User: The target is 3-hydroxyacyl-CoA dehydrogenase from Actinoplanes, and the binder is a nanobody.

Target sequence: MGASGDAKLAVKRFVRMCVEVLNGYRPAAHLRRLTLPAEAAEVVAEGLAGARRVAEMRRSRRGGDRRLQRAAPVAVLKVHLCEPRTGAVEVAVALVTGERTWAMALRLELHKDAWCATTLRLI

Starting nanobody: QLQLVESGGGLVQPGGSLRLSCEASGFDDWFNHTGWYRQAPGKQRELVAFISDDGSTKYADSVKGRFTISRDNAKNTVYLQMNSLRPEDTAIYYCAKALIPGPPFRRSGYLYWGKGTPVTVSS

Co-folded model of the target and the binder:
């Protein structure tokens, strides 16, 4: 069973923002805008930790700009979404950065006609 | 593995038409932002046309009204129909897919590139 169109749009928006955060194009604090307020601190912290990890991977070689090569960006390989009940979606996103494959797990819930992220975990 | 394969380039007389194809494999279809770029000898690579995952399109001013970008989701293929070709359209045409979800027309340094297909417009 597929999620509603509004749920899918919300997932796309949140995943886009997460990938932008991981690639360093957006501060992790912006994740708060799409996150349930009670959960925002944890989600922002997870996004920040992920962005720092990606930045470290891109600087795995010590040296000046001459030895810095453009690192492959974080890219989305696959999205798996399920809707365990009305008003909730759980999403697994397969990511790749160069040769490393990793994932993020997230949950969005519908609160007063707005889809909000409630959980983000980078694996 | 991620792969983009362009085809359909060739030699054509001024005023002629070509249809370029870009077949994608290994990419998720949740974030399907694809563009055609071209690079003429001695010039910088420039955006020609772009199609976002919601189907919205954008064109370089130099090709508006002559070129049409379209997508066939069943074949994982994006096309560039090039009509009324001119000698100044001569270039290597590259298909590129946004690795990072983003707005349709923004310049991105994080594109996955095909190998390119040459187009020559001359008598």
């Amino acid at each position: 069973m597929g999620a509603s169109g509004d749920a899918k749009l919300a997932v796309k928006r949140f995943v886009r923002m997460c990938v932008e955060v991981l690639n360093g194009y957006r501060p992790a604090a912006h994740l708060r805008r799409l996150t349930l307020p009670a959960e925002a601190a944890e989600v922002v912290a997870e996004g920040l930790a992920g962005a720092r990890r990606v930045a470290e991977m891109r600087r795995s070689r010590r040296g000046g700009d001459r030895r810095l090569q453009r690192a492959a960006p974080v890219a989305v390989l696959k999205v798996h979404l399920c809707e365990p009940r009305t008003g909730a979606v759980e999403v697994a996103v397969a990511l790749v950065t160069g040769e490393r494959t990793w994932a993020m797990a997230l949950r969005l819930e519908l609160h007063k006609d707005a889809w909000c992220a409630t959980t983000l975990r980078l694996i | 593995q991620l792969q983009l394969v362009e085809s359909g380039g060739g030699l054509v007389q001024p005023g002629g038409s070509l249809r370029l194809s870009c077949e994608a494999s290994g990419f998720d279809d949740w974030f399907n932002h694809t563009g055609w770029y071209r690079q003429a000898p001695g010039k910088q690579r420039e955006l020609v046309a772009f199609i976002s995952d919601d189907g919205s399109t954008k064109y370089a001013d130099s090709v508006k009204g002559r070129f049409t970008i379209s997508r066939d989701n069943a074949k994982n293929t994006v096309y560039l129909q090039m009509n009324s070709l001119r000698p100044e359209d001569t270039a290597i045409y590259y298909c590129a897919k946004a690795l990072i979800p983003g707005p349709p027309f923004r310049r991105s340094g994080y594109l996955y590139w095909g190998k390119g297909t040459p187009v020559t417009v001359s008598s």

What is the site like?

Advisor: It spans a target helix bearing Lys8, Lys12, Val15, Arg16 and Val19, a strand from Ala75 to Val79, and the loop residues Tyr25 and Pro73, mixing nonpolar surface with positive charge. Both chains are numbered sequentially, without an antibody scheme. All structures and binding effects here are computed predictions, not experimental measurements. Each mutant is built on, and compared with, the best design so far, called the template.

User: What do the swaps I100T and P101M do in the binder's CDR3?

Advisor: Ile100 touches the target's Val19, Tyr25 and Pro73, and Pro101 its Arg16 and Val19. The pair is predicted to be deleterious. No reliable pose emerges, but smaller, more polar threonine may sacrifice nonpolar packing in this setting.

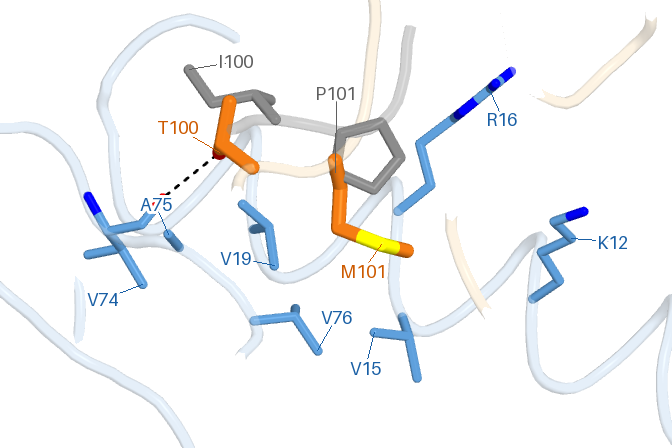
I100T and P101M near Arg16, Val19 and Val76, with old side chains gray, new ones orange and target residues blue. In every panel, a dashed line is a polar contact in that particular model; a bond that most other predictions lack is treated as absent in the text.

User: What about D28E, W30L and G109A?

Advisor: In CDR1, Asp28 rests against target Lys78 and hydrogen-bonds to the Val79 backbone, while Trp30 covers target Lys8, Val11, Lys12, Val79 and Leu81. Gly109 has no lasting contact. The calculation disfavors this mutant. Its placement is uncertain, and no single swap can be blamed.

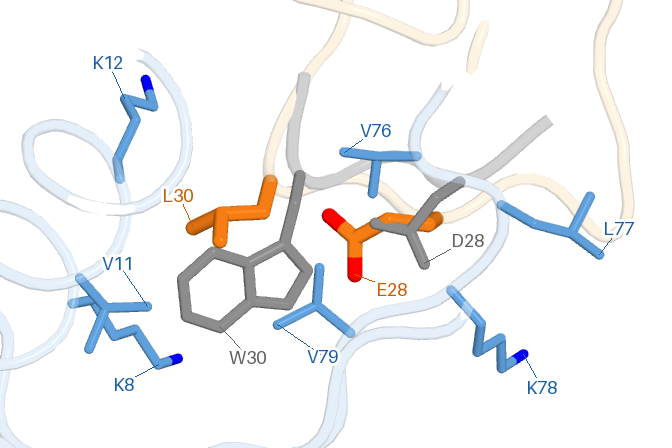
W30L and D28E with target Lys8, Lys12, Lys78 and Val79.

User: And P101M with R106S?

Advisor: Pro101 lies on target Arg16 and Val19, and Arg106 grazes target Tyr25. The result is predicted to be neutral, so the template stays. Met101 reaches target Glu20, Asn23 and Tyr25, while Ser106 makes no steady contact, suggesting an even trade.

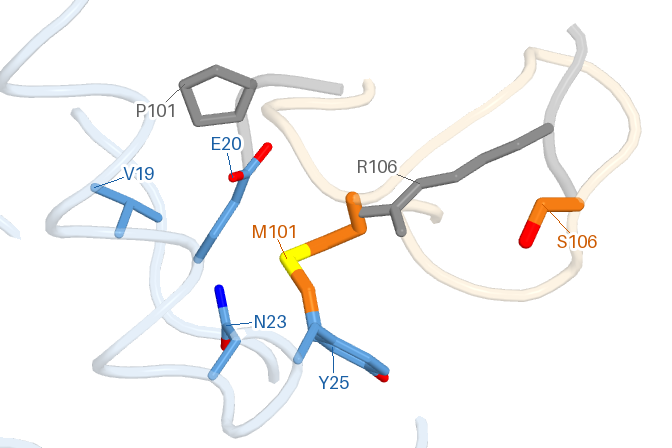
P101M and R106S with target Glu20, Asn23 and Tyr25.

User: How do D28L and Y110V fare?

Advisor: Asp28 meets the target strand at Lys78 and Val79, and Tyr110 leans on target Tyr25 and Pro73. The swaps are disfavored by the calculation. There is no dependable pose, though leucine's side chain cannot hydrogen-bond and valine offers less surface than tyrosine, so either could matter.

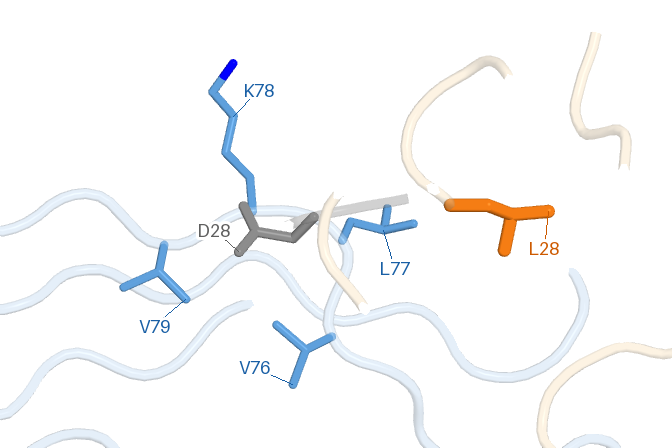
D28L beside target Lys78 and Val79.

User: What if W30L, I100T and P101M come together?

Advisor: Trp30 bridges the target's helix and strand, while Ile100 and Pro101 gather around its Val19. This combination is predicted to be strongly beneficial and becomes the template.

The pose shifts. Leu30 sits against target Lys8, Lys12 and Val79, and Thr100 forms a backbone-to-backbone hydrogen bond with target Val76. Met101 packs against target Pro73 and Ala75 and makes a backbone hydrogen bond to Asn23. The binder's Phe31, Leu99 and Pro103 pick up Val79, Leu77 and Tyr25 respectively, while its Leu2 leaves Leu77.

The two CDR3 swaps are disfavored without W30L, as is W30L with other partners. Perhaps the smaller leucine lets the altered CDR3 settle against the strand.

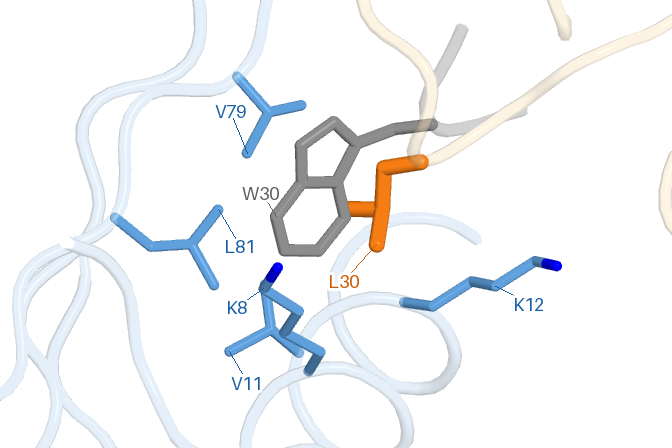
W30L among target Lys8, Val11, Lys12, Val79 and Leu81.

User: What follows from M101L and R106S?

Advisor: Met101 contacts target Asn23, Pro73 and Ala75, and Arg106 now rests on target Tyr25. The calculation strongly disfavors the pair and yields no trustworthy pose. Branched leucine may fit less well than flexible methionine, though that swap is not isolated.

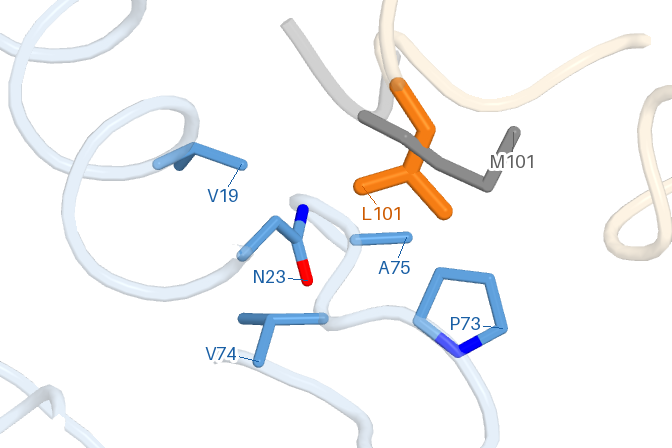
M101L near target Asn23, Pro73 and Ala75.

User: And D28M with D53Y?

Advisor: Asp28 lies against target Lys78 and Val79, and Asp53 in CDR2 forms salt bridges with target Lys12 and Arg16. This mutant is predicted to be strongly deleterious. Met28 only brushes Val79, Tyr53 only skims Lys12 and Arg16, and binder Leu30 loses Lys8 and Val79. Removing negative charges probably suits this basic surface poorly.

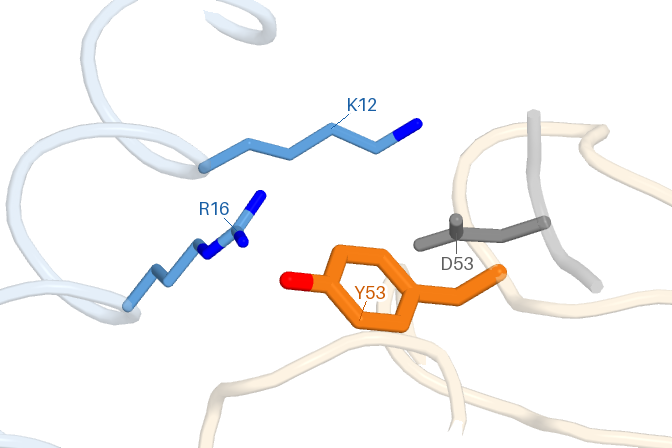
D53Y with target Lys12 and Arg16.

User: What about T34M with R106S?

Advisor: Thr34 has no stable target contact, while Arg106 lies on target Tyr25. The pair is predicted to be beneficial, and both swaps join the template. Neither new residue holds a contact, and binder Phe31 loses Val79, so the contacts do not explain the gain. Ser106 being acceptable here does cast more suspicion on M101L.

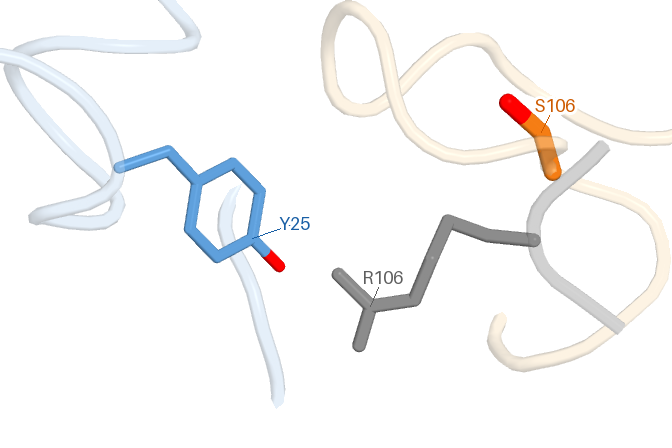
R106S beside target Tyr25.

User: How do D28E and G109A fare?

Advisor: Asp28 touches target Lys78 and Val79, and Gly109 has no regular partner. The calculation strongly disfavors the mutant, leaving its pose unresolved. Glutamate keeps the charge, so its extra length may be the trouble, or alanine may restrict the shape of CDR3.

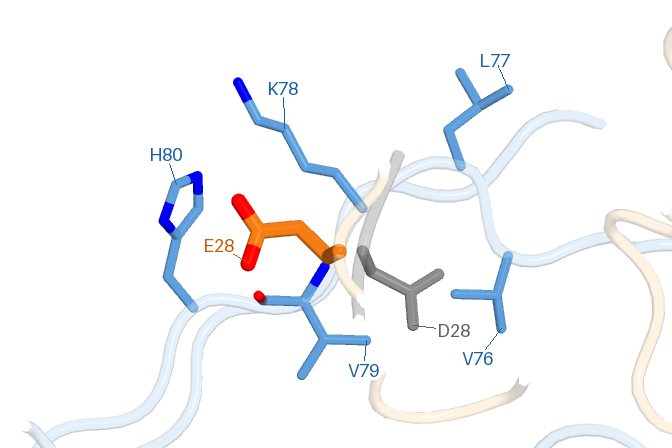
D28E along the target from Val76 to His80.

User: And D28E with P103S and R107E?

Advisor: Asp28 sits on the target strand and Pro103 on target Tyr25, while Arg107 has no persistent contact. These swaps are predicted to be highly deleterious. No clear pose results, but losing proline's rigid ring against tyrosine could add to any cost of Glu28.

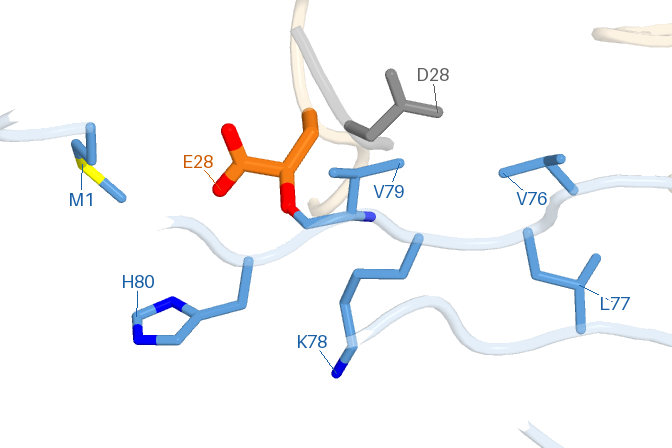
D28E with target Met1, Lys78 and Val79.

User: What do D28P, D53S and Y112R do?

Advisor: Asp28 adjoins target Lys78 and Val79, Asp53 pairs with its Lys12 and Arg16, and Tyr112 grazes its Leu77. The set is heavily disfavored by the calculation and cannot be placed reliably. Removing two acids and adding arginine plausibly works against a positive site.

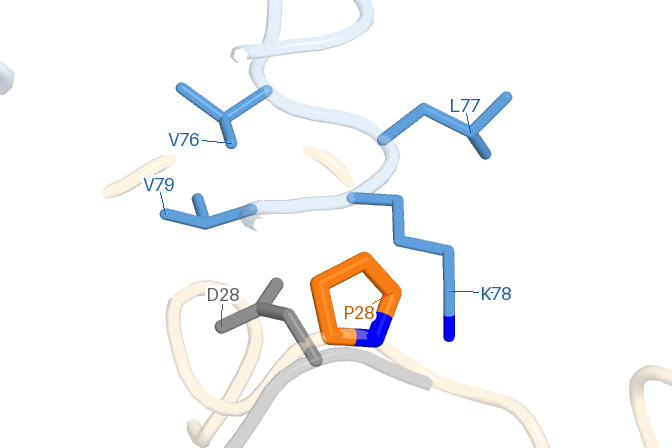
D28P beside target Leu77, Lys78 and Val79.

User: What about F27Q and Y110V?

Advisor: Phe27 has no steady contact, but Tyr110 hydrogen-bonds to the backbones of target Pro73 and Gly98 and packs against both, plus Ala75 and Val96. The predicted effect is strongly deleterious, with no settled pose. Valine lacks both ring and hydroxyl, a likely cost, although Phe27 may also support CDR1.

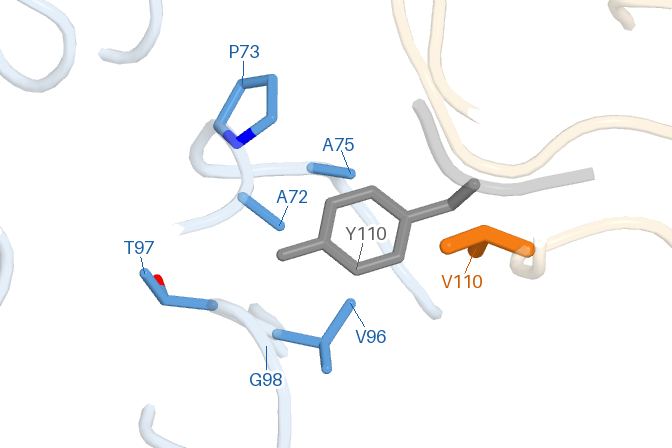
Y110V among target Pro73, Ala75, Val96 and Gly98.

User: And D28E, P103S and G109A together?

Advisor: Asp28 contacts the target strand, Pro103 meets target Tyr25, and Gly109 touches nothing consistently. The calculation sharply disfavors this mutant and finds no convincing placement. Glu28 is a recurring suspect, but it never appears alone.

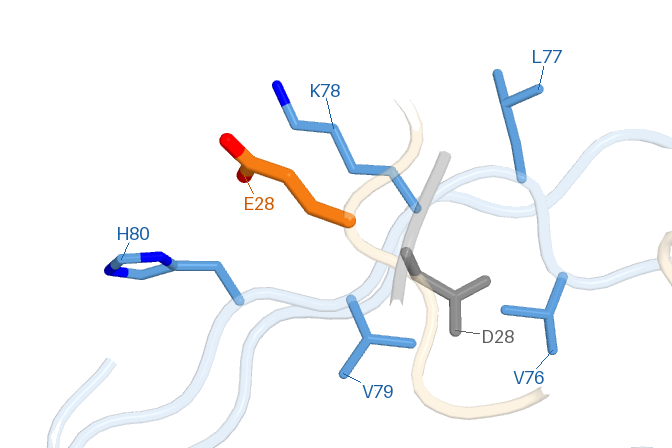
D28E near target Lys78, Val79 and His80.

User: What happens with G26K and F27P?

Advisor: Gly26 makes a backbone hydrogen bond to target Lys78, while Phe27 has no lasting partner. The pair is predicted to be strongly deleterious. The pose is uncertain, but lysine could repel Lys78, and proline could distort CDR1.

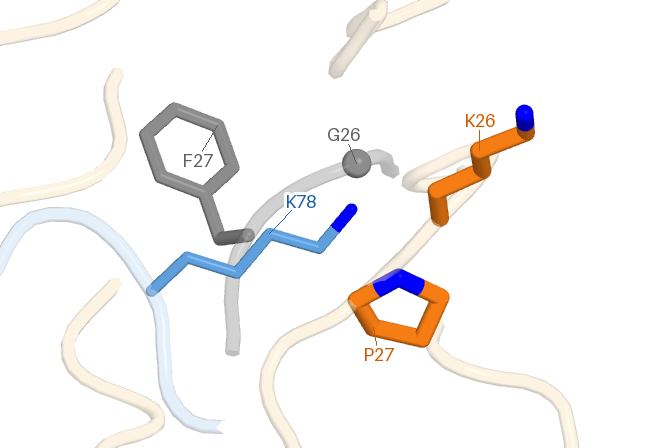
G26K and F27P beside target Lys78.

User: How about D28E, R107E and S108G?

Advisor: Of the old residues, only Asp28 steadily touches the target, at Lys78 and Val79. The mutant is strongly disfavored by the calculation, with no dependable pose. That again implicates Glu28, though the other swaps might reshape CDR3.

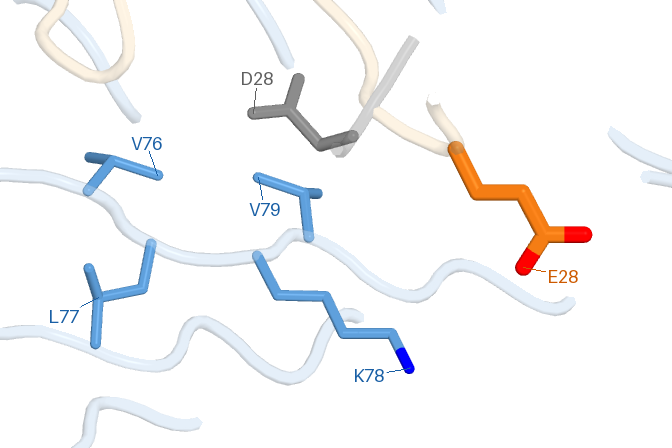
D28E along the target from Val76 to Val79.

User: And D29Y, T100W and M101W?

Advisor: Asp29 forms a salt bridge with target Lys8, Thr100 pairs with target Val76, and Met101 meets target Asn23, Pro73 and Ala75. The swaps are predicted to be deleterious. Both tryptophans keep the backbone hydrogen bonds, and Trp100 reaches target Arg16 and Val19. Binder Phe31 regains Val79, but Leu99 loses Val76 and Tyr29 holds no contact. The lost salt bridge, or crowding, may outweigh the added packing.

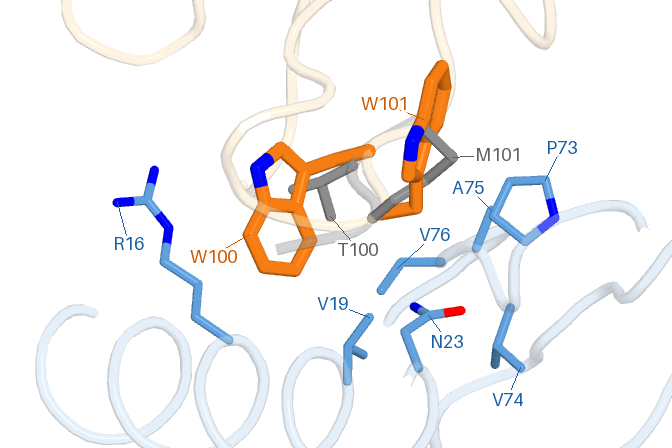
T100W and M101W with target Arg16, Val19, Asn23 and Val76.

User: What do F31Q and Y110L do?

Advisor: Phe31 nestles among target Lys12, Val15, Arg16 and Val76, and Tyr110 engages the target loops at Pro73 and Gly98. The calculation strongly disfavors the pair. No reliable pose remains, possibly because both aromatic rings and tyrosine's hydrogen bonds are gone.

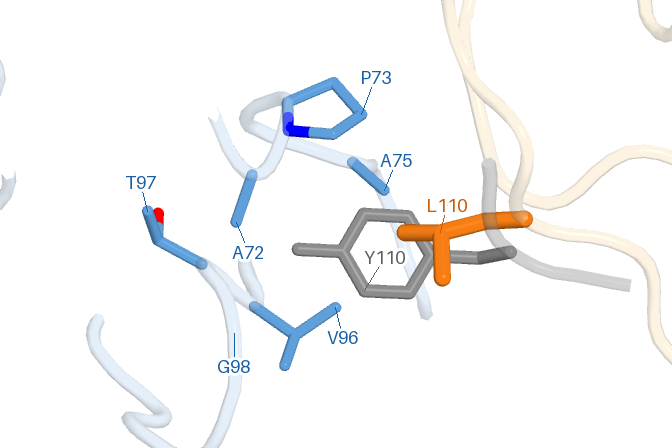
Y110L among target Pro73, Ala75, Val96 and Gly98.

User: Which design is best overall?

Advisor: The template carrying W30L, T34M, I100T, P101M and R106S is strongly favored over the start, and its predicted interface is moderately confident.

Its sequence: QLQLVESGGGLVQPGGSLRLSCEASGFDDLFNHMGWYRQAPGKQRELVAFISDDGSTKYADSVKGRFTISRDNAKNTVYLQMNSLRPEDTAIYYCAKALTMGPPFSRSGYLYWGKGTPVTVSS

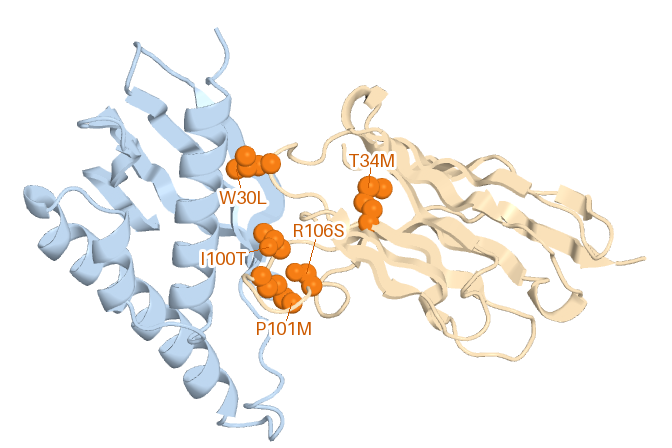
The final complex, with the target pale blue, the binder pale orange and side chains that differ from the start as orange spheres.

User: What does this target want from a binder?

Advisor: The predictions favor nonpolar packing between the target's helix and strand, bordered by acids. The binder's Leu30 and aromatic Phe31 supply that packing, while Asp29 and Asp53 pair with target Lys8, Lys12 and Arg16. Small Gly26 and short, acidic Asp28 sit by target Lys78.

In CDR3, they favor nonpolar Leu99 along the strand, Thr100 pairing backbones with target Val76, flexible Met101 on target Pro73 and Ala75, and Pro103 against target Tyr25. Tyr110 offers both a ring and hydrogen bonding. The swaps at 30, 100 and 101 are favored as a set, and Met34 with Ser106 helps without steady contact.

The predictions disfavor mutants that remove those acids, lengthen Asp28, replace the rings at 31 and 110, or put lysine and proline at 26 and 27. Since every mutant combines swaps, these preferences for individual positions remain inferences.